Researcher: The target is a cysteine proteinase inhibitor from a flowering plant, possibly a single domain of it. Its sequence: MLQAVATNDPVVQDAADHAVKTIQQRSNSLLPYELKEIVHANAEVLEDFAKLNMVLKVKRGDKEEKFEVEVHHKNEGTYHVNHMEQDHS

The starting binder is a nanobody, numbered sequentially rather than by an antibody scheme: QVQLVESGGGLVQPGGSLRLSCAASGFTISSFDMGWYRQAPGKQRELVARFDTGGSTNYADSVKGRFTISGDNAKNTVYLQMNSLKPEDTAVYYCNAERRISSNTLLAFEYWGQGTQVTVSS

A model of the two together, with the target as the first chain:
């Protein structure tokens, strides 16, 4: 069952930082991506990973971009971005 | 596939010793708080011994000085050495693994074994 998690929770912050690194790695942009805000987060613990669904505001150069991400926190402590989608508004 | 498998239970006389083993698969025991719980018939499950990732141990008062929890990371196995056994130690013993992922919630990985019976009787 998905549960709301405080955006200042260390697990949310760590997962968001990992997601921003993944956005940077998958982009063709030479401009750095920086996390600006975690808008909200929800989590659900499954058998061998926790699923964190987050909405992130990131900064790329002078532009603000919004991403919806699903990050998996594996039971051994690593993170994997399972899905990310840029919100074009 | 996460699994905890206990072994080493059995029938022993008062004053005897047993060593329980908990073999873990699907996760690394060094990343989890590991523990032993027991449940006697008609009673609530209770903590026996627990070892957190920071190296702290916690024992139930009724077993302090008699039981020792330890781990072998190479074998991914946790042990409970039980000495000076008493009839009141008779119970099913369960291995538990827990890793909290959030400081302010009940969000945690939590795994239990099937249990192993320990019977202390003359």
């Amino acid at each position: 069952m998905l549960q709301a998690v405080a955006t200042n929770d260390p697990v949310v912050q760590d997962a968001a930082d990992h997601a921003v690194k993944t956005i940077q790695q998958r982009s063709n942009s030479l401009l750095p991506y920086e996390l600006k805000e975690i808008v909200h987060a929800n989590a659900e613990v499954l058998e061998d990973f926790a699923k964190l669904n987050m909405v992130l505001k990131v900064k790329r150069g002078d532009k603000e971009e919004k991403f919806e991400v699903e990050v998996h926190h594996k039971n051994e402590g690593t993170y994997h971005v399972n899905h990310m989608e840029q919100d074009h508004s | 596939q996460v699994q905890l498998v206990e072994s080493g239970g059995g029938l022993v006389q008062p004053g005897g010793s047993l060593r329980l083993s908990c073999a873990a698969s699907g996760f690394t025991i060094s990343s989890f708080d590991m523990g032993w719980y027991r449940q006697a018939p008609g009673k609530q499950r209770e903590l026996v011994a627990r070892f957190d990732t920071g190296g702290s141990t916690n024992y139930a008062d009724s077993v302090k000085g008699r039981f020792t929890i330890s781990g072998d990371n190479a074998k991914n196995t946790v042990y409970l050495q039980m000495n000076s056994l008493k009839p009141e130690d008779t119970a099913v013993y369960y291995c538990n693994a827990e890793r909290r992922i959030s400081s302010n919630t009940l969000l945690a990985f939590e795994y239990w074994g099937q249990g192993t019976q320990v019977t202390v009787s003359s």

Where does it sit?

Modeller: Mainly on target strands carrying Ala43, Val45, Phe49, Ala50 and His73, on the adjoining loops around Glu47 and Asn75, and on the N-terminal stretch around Val5 and Asp9. The binder reaches this site with CDR3, CDR1 and framework Val2. Every structure and binding outcome here is computed, not measured.

Researcher: Should Phe27Asn, in CDR1, go into affinity maturation?

Modeller: No, it is predicted to undermine binding badly. Binder Phe27 only grazes target Asn75, yet the variant has no reliable docked position. So light a contact doesn't explain that; perhaps the ring supports CDR1's shape.

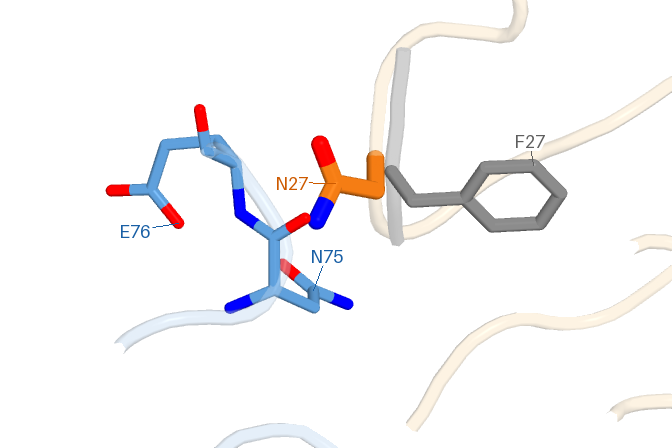
Phe27Asn overlaid on the earlier pose near Asn75 and Glu76, with the old side chain gray, the new one orange and target residues blue. Dashes in these pictures mark polar contacts in a single prediction; a bond that most other predictions lack is treated as absent in the text.

Researcher: How does Phe32Tyr/Ile101Trp stack up against the incumbent, our best design so far?

Modeller: Far behind in predicted binding. Phe32 in CDR1 rests against target Asn75, and Ile101 in CDR3 against target His73. With both enlarged, the complex becomes uncertain. Crowding is plausible, but either change could be responsible.

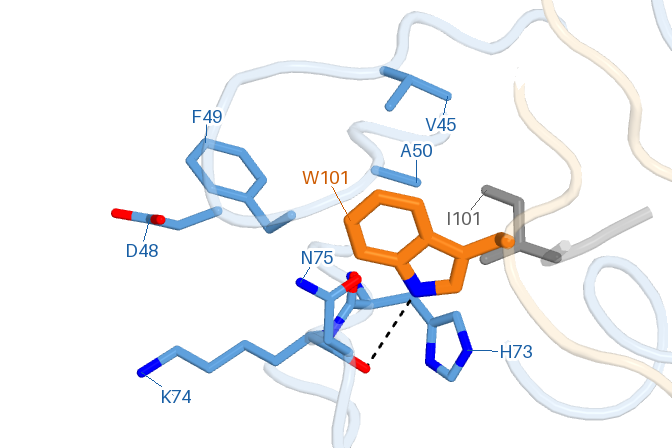
Ile101Trp with target residues including Phe49, His73 and Asn75.

Researcher: Could Phe32Ser cost the binder some grip?

Modeller: Yes, the modelled grip loosens sharply, and no convincing pose remains. Serine is too small to cover target Asn75 as the ring does, and may also leave the binder's own loops less supported.

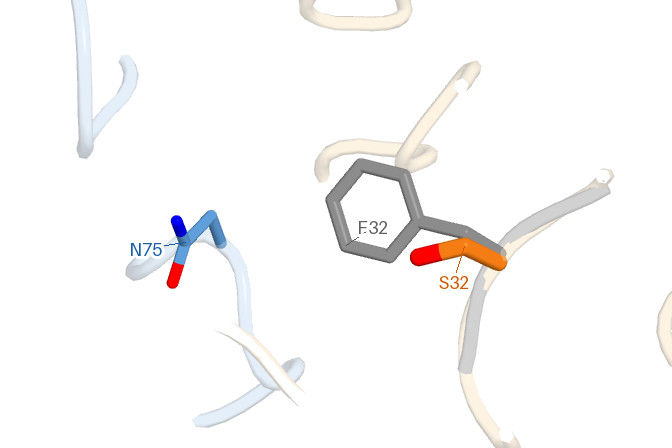
Phe32Ser superimposed on the earlier pose beside target Asn75.

Researcher: Is Ser102Asp, in CDR3, worth taking forward?

Modeller: No, predicted binding falls steeply. Binder Ser102 hydrogen-bonds to target Asp9, whereas the variant cannot be placed with confidence. Aspartate would set one negative charge against another, so repulsion is a likely cause.

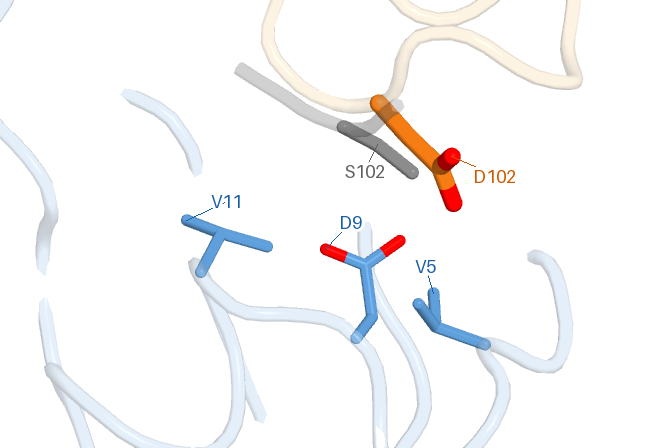
Ser102Asp overlaid on the earlier pose near target Val5, Asp9 and Val11.

Researcher: Where does Ser31Gly/Phe109Ser stand?

Modeller: Far below the incumbent in the predictions, without a settled pose. Ser31 in CDR1 merely brushes target Glu76, but Phe109 in CDR3 nestles among target Val45, Asp48, Phe49, Ala50, His73, Lys74 and Asn75. Losing that ring is the likelier cause, though the pair doesn't isolate it.

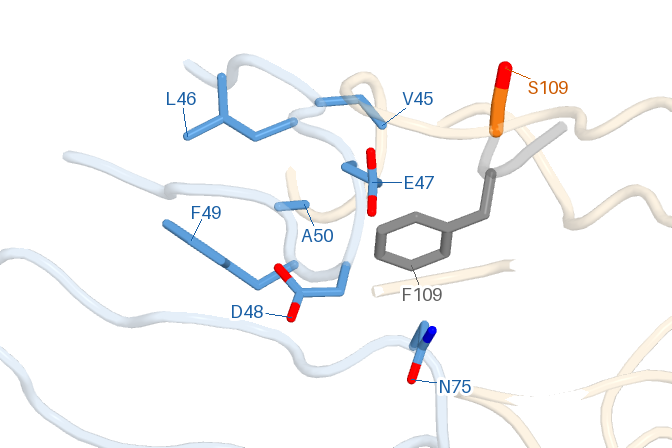
Phe109Ser superimposed on the earlier pose, with target Val45, Phe49 and Asn75.

Researcher: Could Leu107Glu/Tyr111Gln, both in CDR3, weaken the hold?

Modeller: Yes, severely, by prediction. Binder Leu107 covers a hydrophobic patch of target Val5, Ala43 and Val45, while Tyr111 hydrogen-bonds to target Asn75 and the Glu47 backbone. No dependable complex emerges. Burying a charge on that patch should be costly, and glutamine may not reproduce tyrosine's geometry.

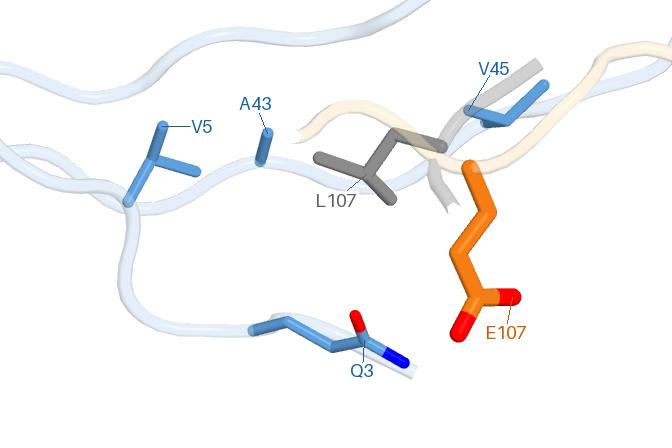
Leu107Glu overlaid on the earlier pose near target Val5, Ala43 and Val45.

Researcher: Should Arg99Lys, in CDR3, go into the maturation round?

Modeller: Yes, it is predicted to boost binding, and becomes the incumbent. Arginine hydrogen-bonds to the backbone of target Asn75 and Glu76; lysine keeps only the Asn75 bond. Binder Phe109 also loses its packing on target Ala50. The contacts don't explain the gain, though a slimmer positive group may fit this loop more easily.

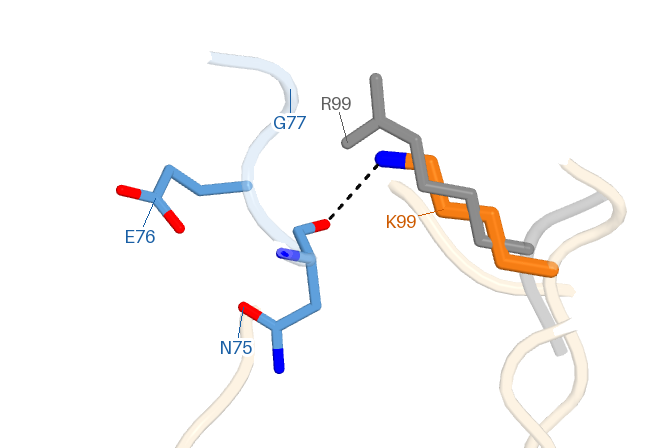
Arg99Lys beside target Asn75, Glu76 and Gly77.

Researcher: How does Phe109Ile compare with that new incumbent?

Modeller: It trails by a wide margin in predicted binding. The binder's ring lies against target Val45, Asp48, Phe49, Lys74 and Asn75, and with isoleucine the docking becomes unreliable. Hydrophobicity alone seems insufficient; a branched chain probably cannot span the same surface.

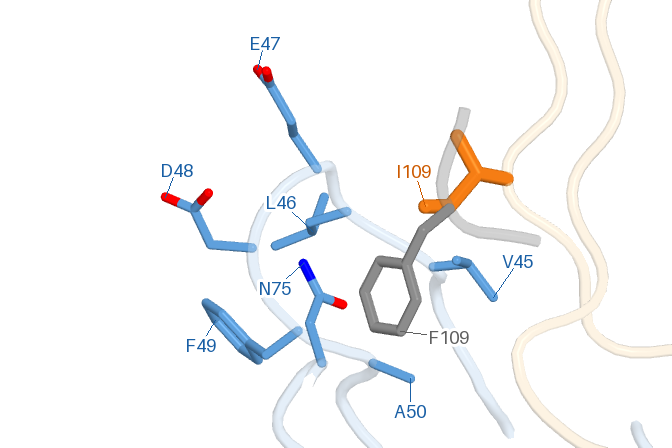
Phe109Ile with target residues including Val45, Phe49 and Asn75.

Researcher: Could Gly26Leu/Phe27Thr, in CDR1, cost any grip?

Modeller: Yes, the computed grip loosens greatly. Gly26 makes a backbone hydrogen bond to target Asn75, while Leu26 has no lasting target contact. Thr27 skims Asn75 as phenylalanine does. Binder Val2 also lets go of target Glu47, and Phe32 stops packing on Asn75. That suggests CDR1 shifts, whether from losing glycine's backbone freedom or the neighbouring ring.

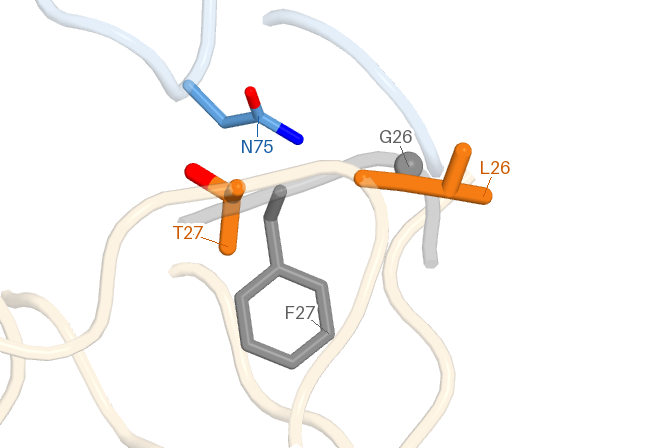
Gly26Leu/Phe27Thr beside target Asn75.

Researcher: Does Phe109Asn belong in the next round?

Modeller: No, it is expected to damage binding heavily, and yields no trustworthy pose. A small polar amide presumably cannot replace the binder ring's packing against target Val45 and Phe49, even with polar partners nearby.

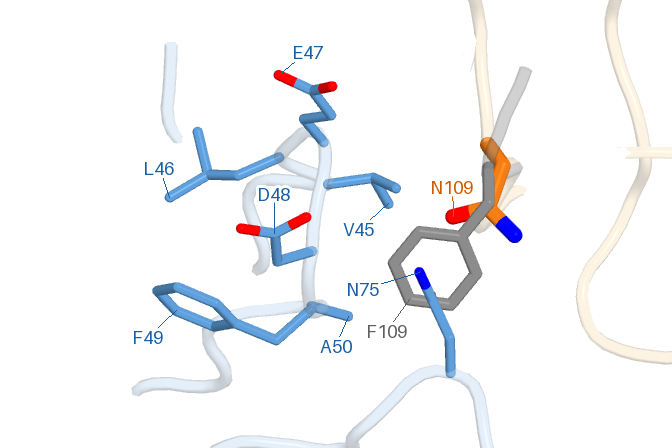
Phe109Asn with target Val45, Asp48, Phe49 and Asn75.

Researcher: How does Leu107Ala stack up?

Modeller: Far behind the incumbent on predicted binding, with the binder's placement unresolved. Alanine stays nonpolar but lacks leucine's reach toward target Val5, Ala43 and Val45. As a lone change, it suggests this patch needs filling.

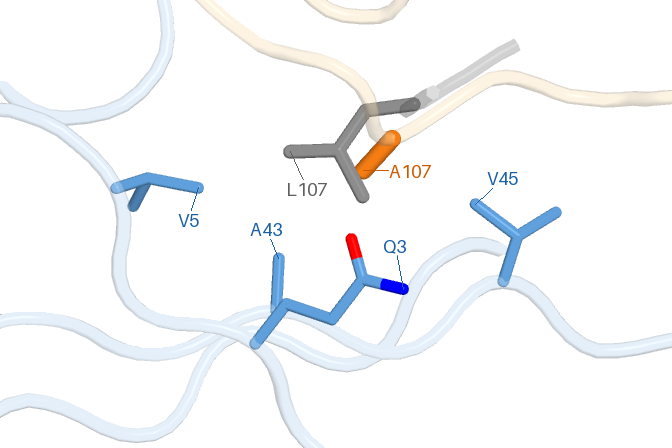
Leu107Ala near target Gln3, Val5, Ala43 and Val45.

Researcher: Could Ser102Ile/Phe109Lys loosen the grip?

Modeller: Yes, the predicted hold is much weaker, and no clear pose forms. In this incumbent, binder Ser102 only lightly touches target Asp9 and Val11. Lysine at 109 replaces the ring against target Val45 and Phe49 with a flexible, charged chain. That could suffice, but isoleucine's share is unknown.

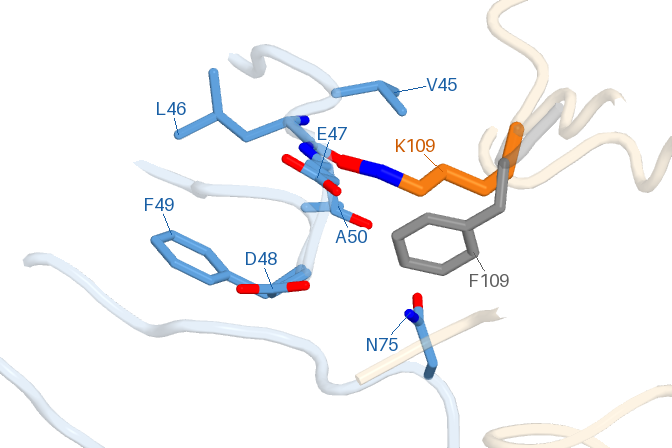
Phe109Lys with target Val45, Glu47, Asp48 and Phe49.

Researcher: Should Leu107Phe/Tyr111Glu go forward?

Modeller: No, modelled binding drops drastically, leaving the docking in doubt. Phenylalanine may be too bulky for leucine's place on target Val5, Ala43 and Val45. Glutamate gives up the tyrosine that bonds to target Asn75 and Glu47, and brings negative charge toward an acidic loop. The two effects can't be separated.

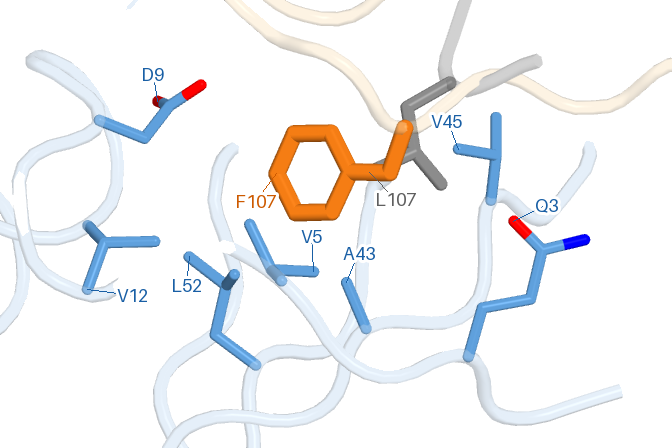
Leu107Phe with target residues including Val5, Ala43, Val45 and Leu52.

Researcher: How does Ala108Lys/Phe109Tyr fare against the incumbent?

Modeller: It is ahead on predicted binding, and takes over as incumbent. Binder Lys108, like alanine, just grazes target Val45. Tyr109 keeps the ring's packing, extends it to target His73, and adds hydrogen bonds to the His73 side chain and the backbone of Ala50 and His73. Binder Tyr111 gains packing on target Glu47, while Phe32 loses its packing on Asn75. The new hydroxyl is an attractive explanation, but neither change appears alone.

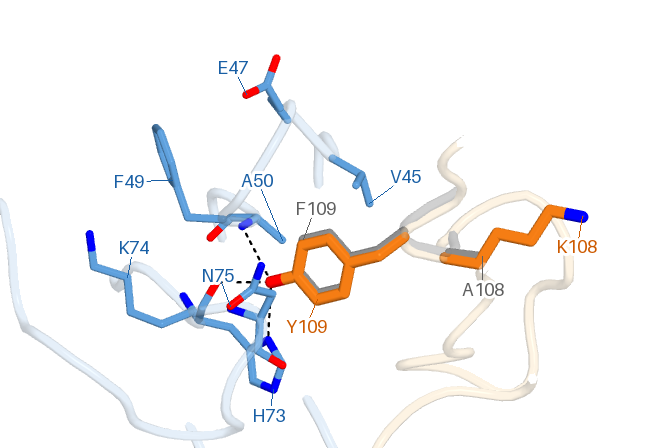
Ala108Lys/Phe109Tyr with target residues including Val45, Phe49, Ala50 and His73.

Researcher: Could Phe27Arg cost some of that grip?

Modeller: Yes, a great deal in the prediction. Where phenylalanine hardly touches target Asn75, arginine packs against target Glu76 and forms a salt bridge with it. However, binder Val2 loses its backbone bond and packing with target Glu47, and Gly26 loses its bond to Asn75. As with asparagine and threonine here, removing the ring may unsettle CDR1, and an exposed salt bridge apparently cannot compensate.

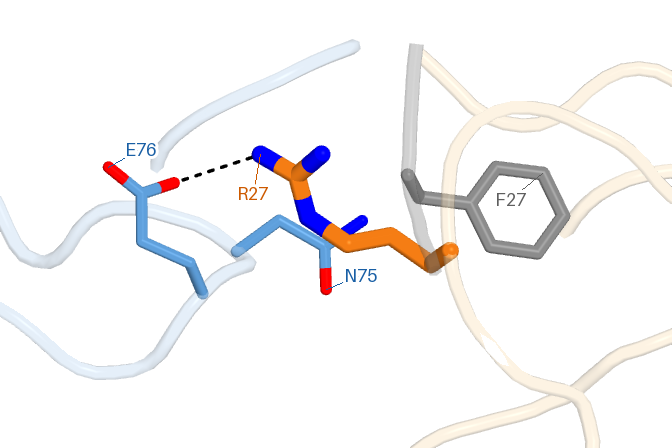
Phe27Arg beside target Asn75 and Glu76.

Researcher: Is Phe32Ile/Leu107Tyr one to keep for maturation?

Modeller: No, it is predicted to impair binding severely, with no credible complex. Binder Phe32 now only brushes target Asn75, though it may still support the loops. Tyrosine at 107 would put a large, polar-tipped ring on target Val5, Ala43 and Val45. Either change could be at fault.

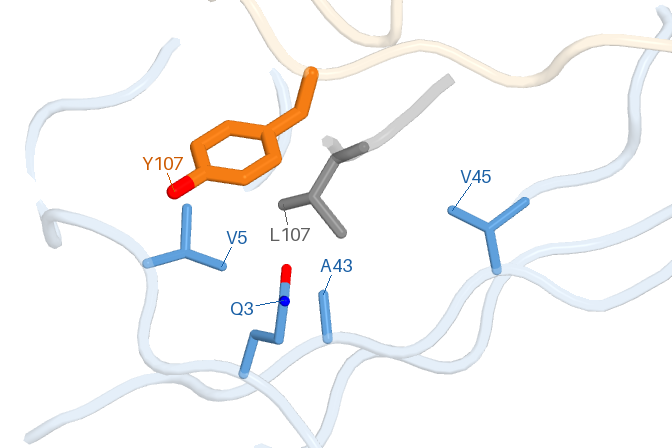
Leu107Tyr overlaid on the earlier pose near target Val5, Ala43 and Val45.

Researcher: Where does Tyr109Leu rank?

Modeller: Far behind the incumbent on predicted binding, without a firm pose. Leucine has neither the flat ring that lies against target Val45 and Phe49 nor a hydroxyl for Ala50 and His73. With binder Lys108 still present, this points to a need for an aromatic residue at 109.

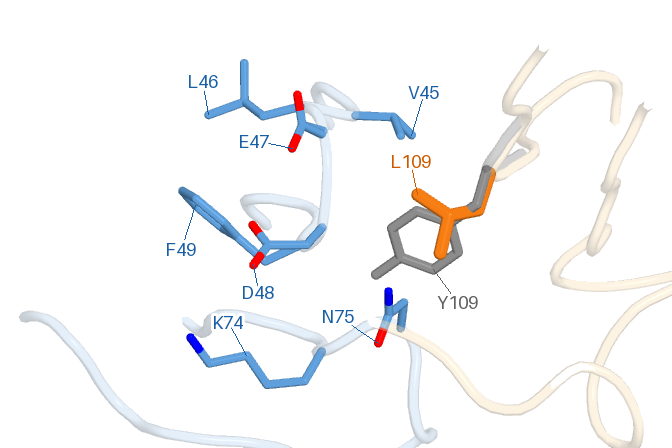
Tyr109Leu superimposed on the earlier pose, with target Val45, Phe49, Lys74 and Asn75.

Researcher: Which design is best overall?

Modeller: The one carrying Arg99Lys/Ala108Lys/Phe109Tyr. Its predicted binding is far better than the starting design's, although the interface is modelled with only moderate confidence. Its sequence: QVQLVESGGGLVQPGGSLRLSCAASGFTISSFDMGWYRQAPGKQRELVARFDTGGSTNYADSVKGRFTISGDNAKNTVYLQMNSLKPEDTAVYYCNAEKRISSNTLLKYEYWGQGTQVTVSS

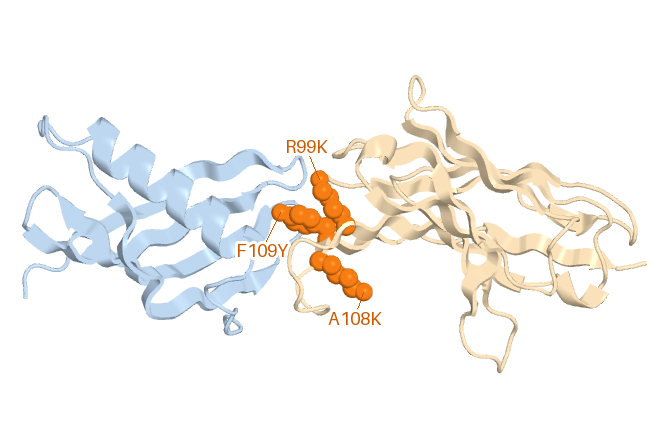
The whole final complex, with the target pale blue, the binder pale orange and side chains that differ from the start as orange spheres.

Researcher: What does this target want from a binder?

Modeller: The predictions favor a CDR3 with an aromatic ring at 109 against target Val45 and Phe49, best seen as tyrosine bonding to Ala50 and His73, accompanied by Lys108. They favor leucine at 107 on the target's Val5, Ala43 and Val45 patch, and lysine over arginine at 99, facing the Asn75 backbone.

Binder Tyr111 links target Glu47 and Asn75, and Ile101 rests on His73, though both are changed only in pairs. In the final model, binder Ser103 hydrogen-bonds to target Asp9 and Leu106 lies against Gln3. Outside CDR3, the predictions favor keeping Phe27 and Phe32 despite their light contact, along with the backbone bonds from Val2 and Gly26.

They disfavor nonaromatic side chains at 109, shrinking 107, a negative charge facing target Asp9, and gaining a salt bridge at the expense of neighbouring contacts. Bulkier or charged residues at 107 also look risky, on evidence from paired changes alone.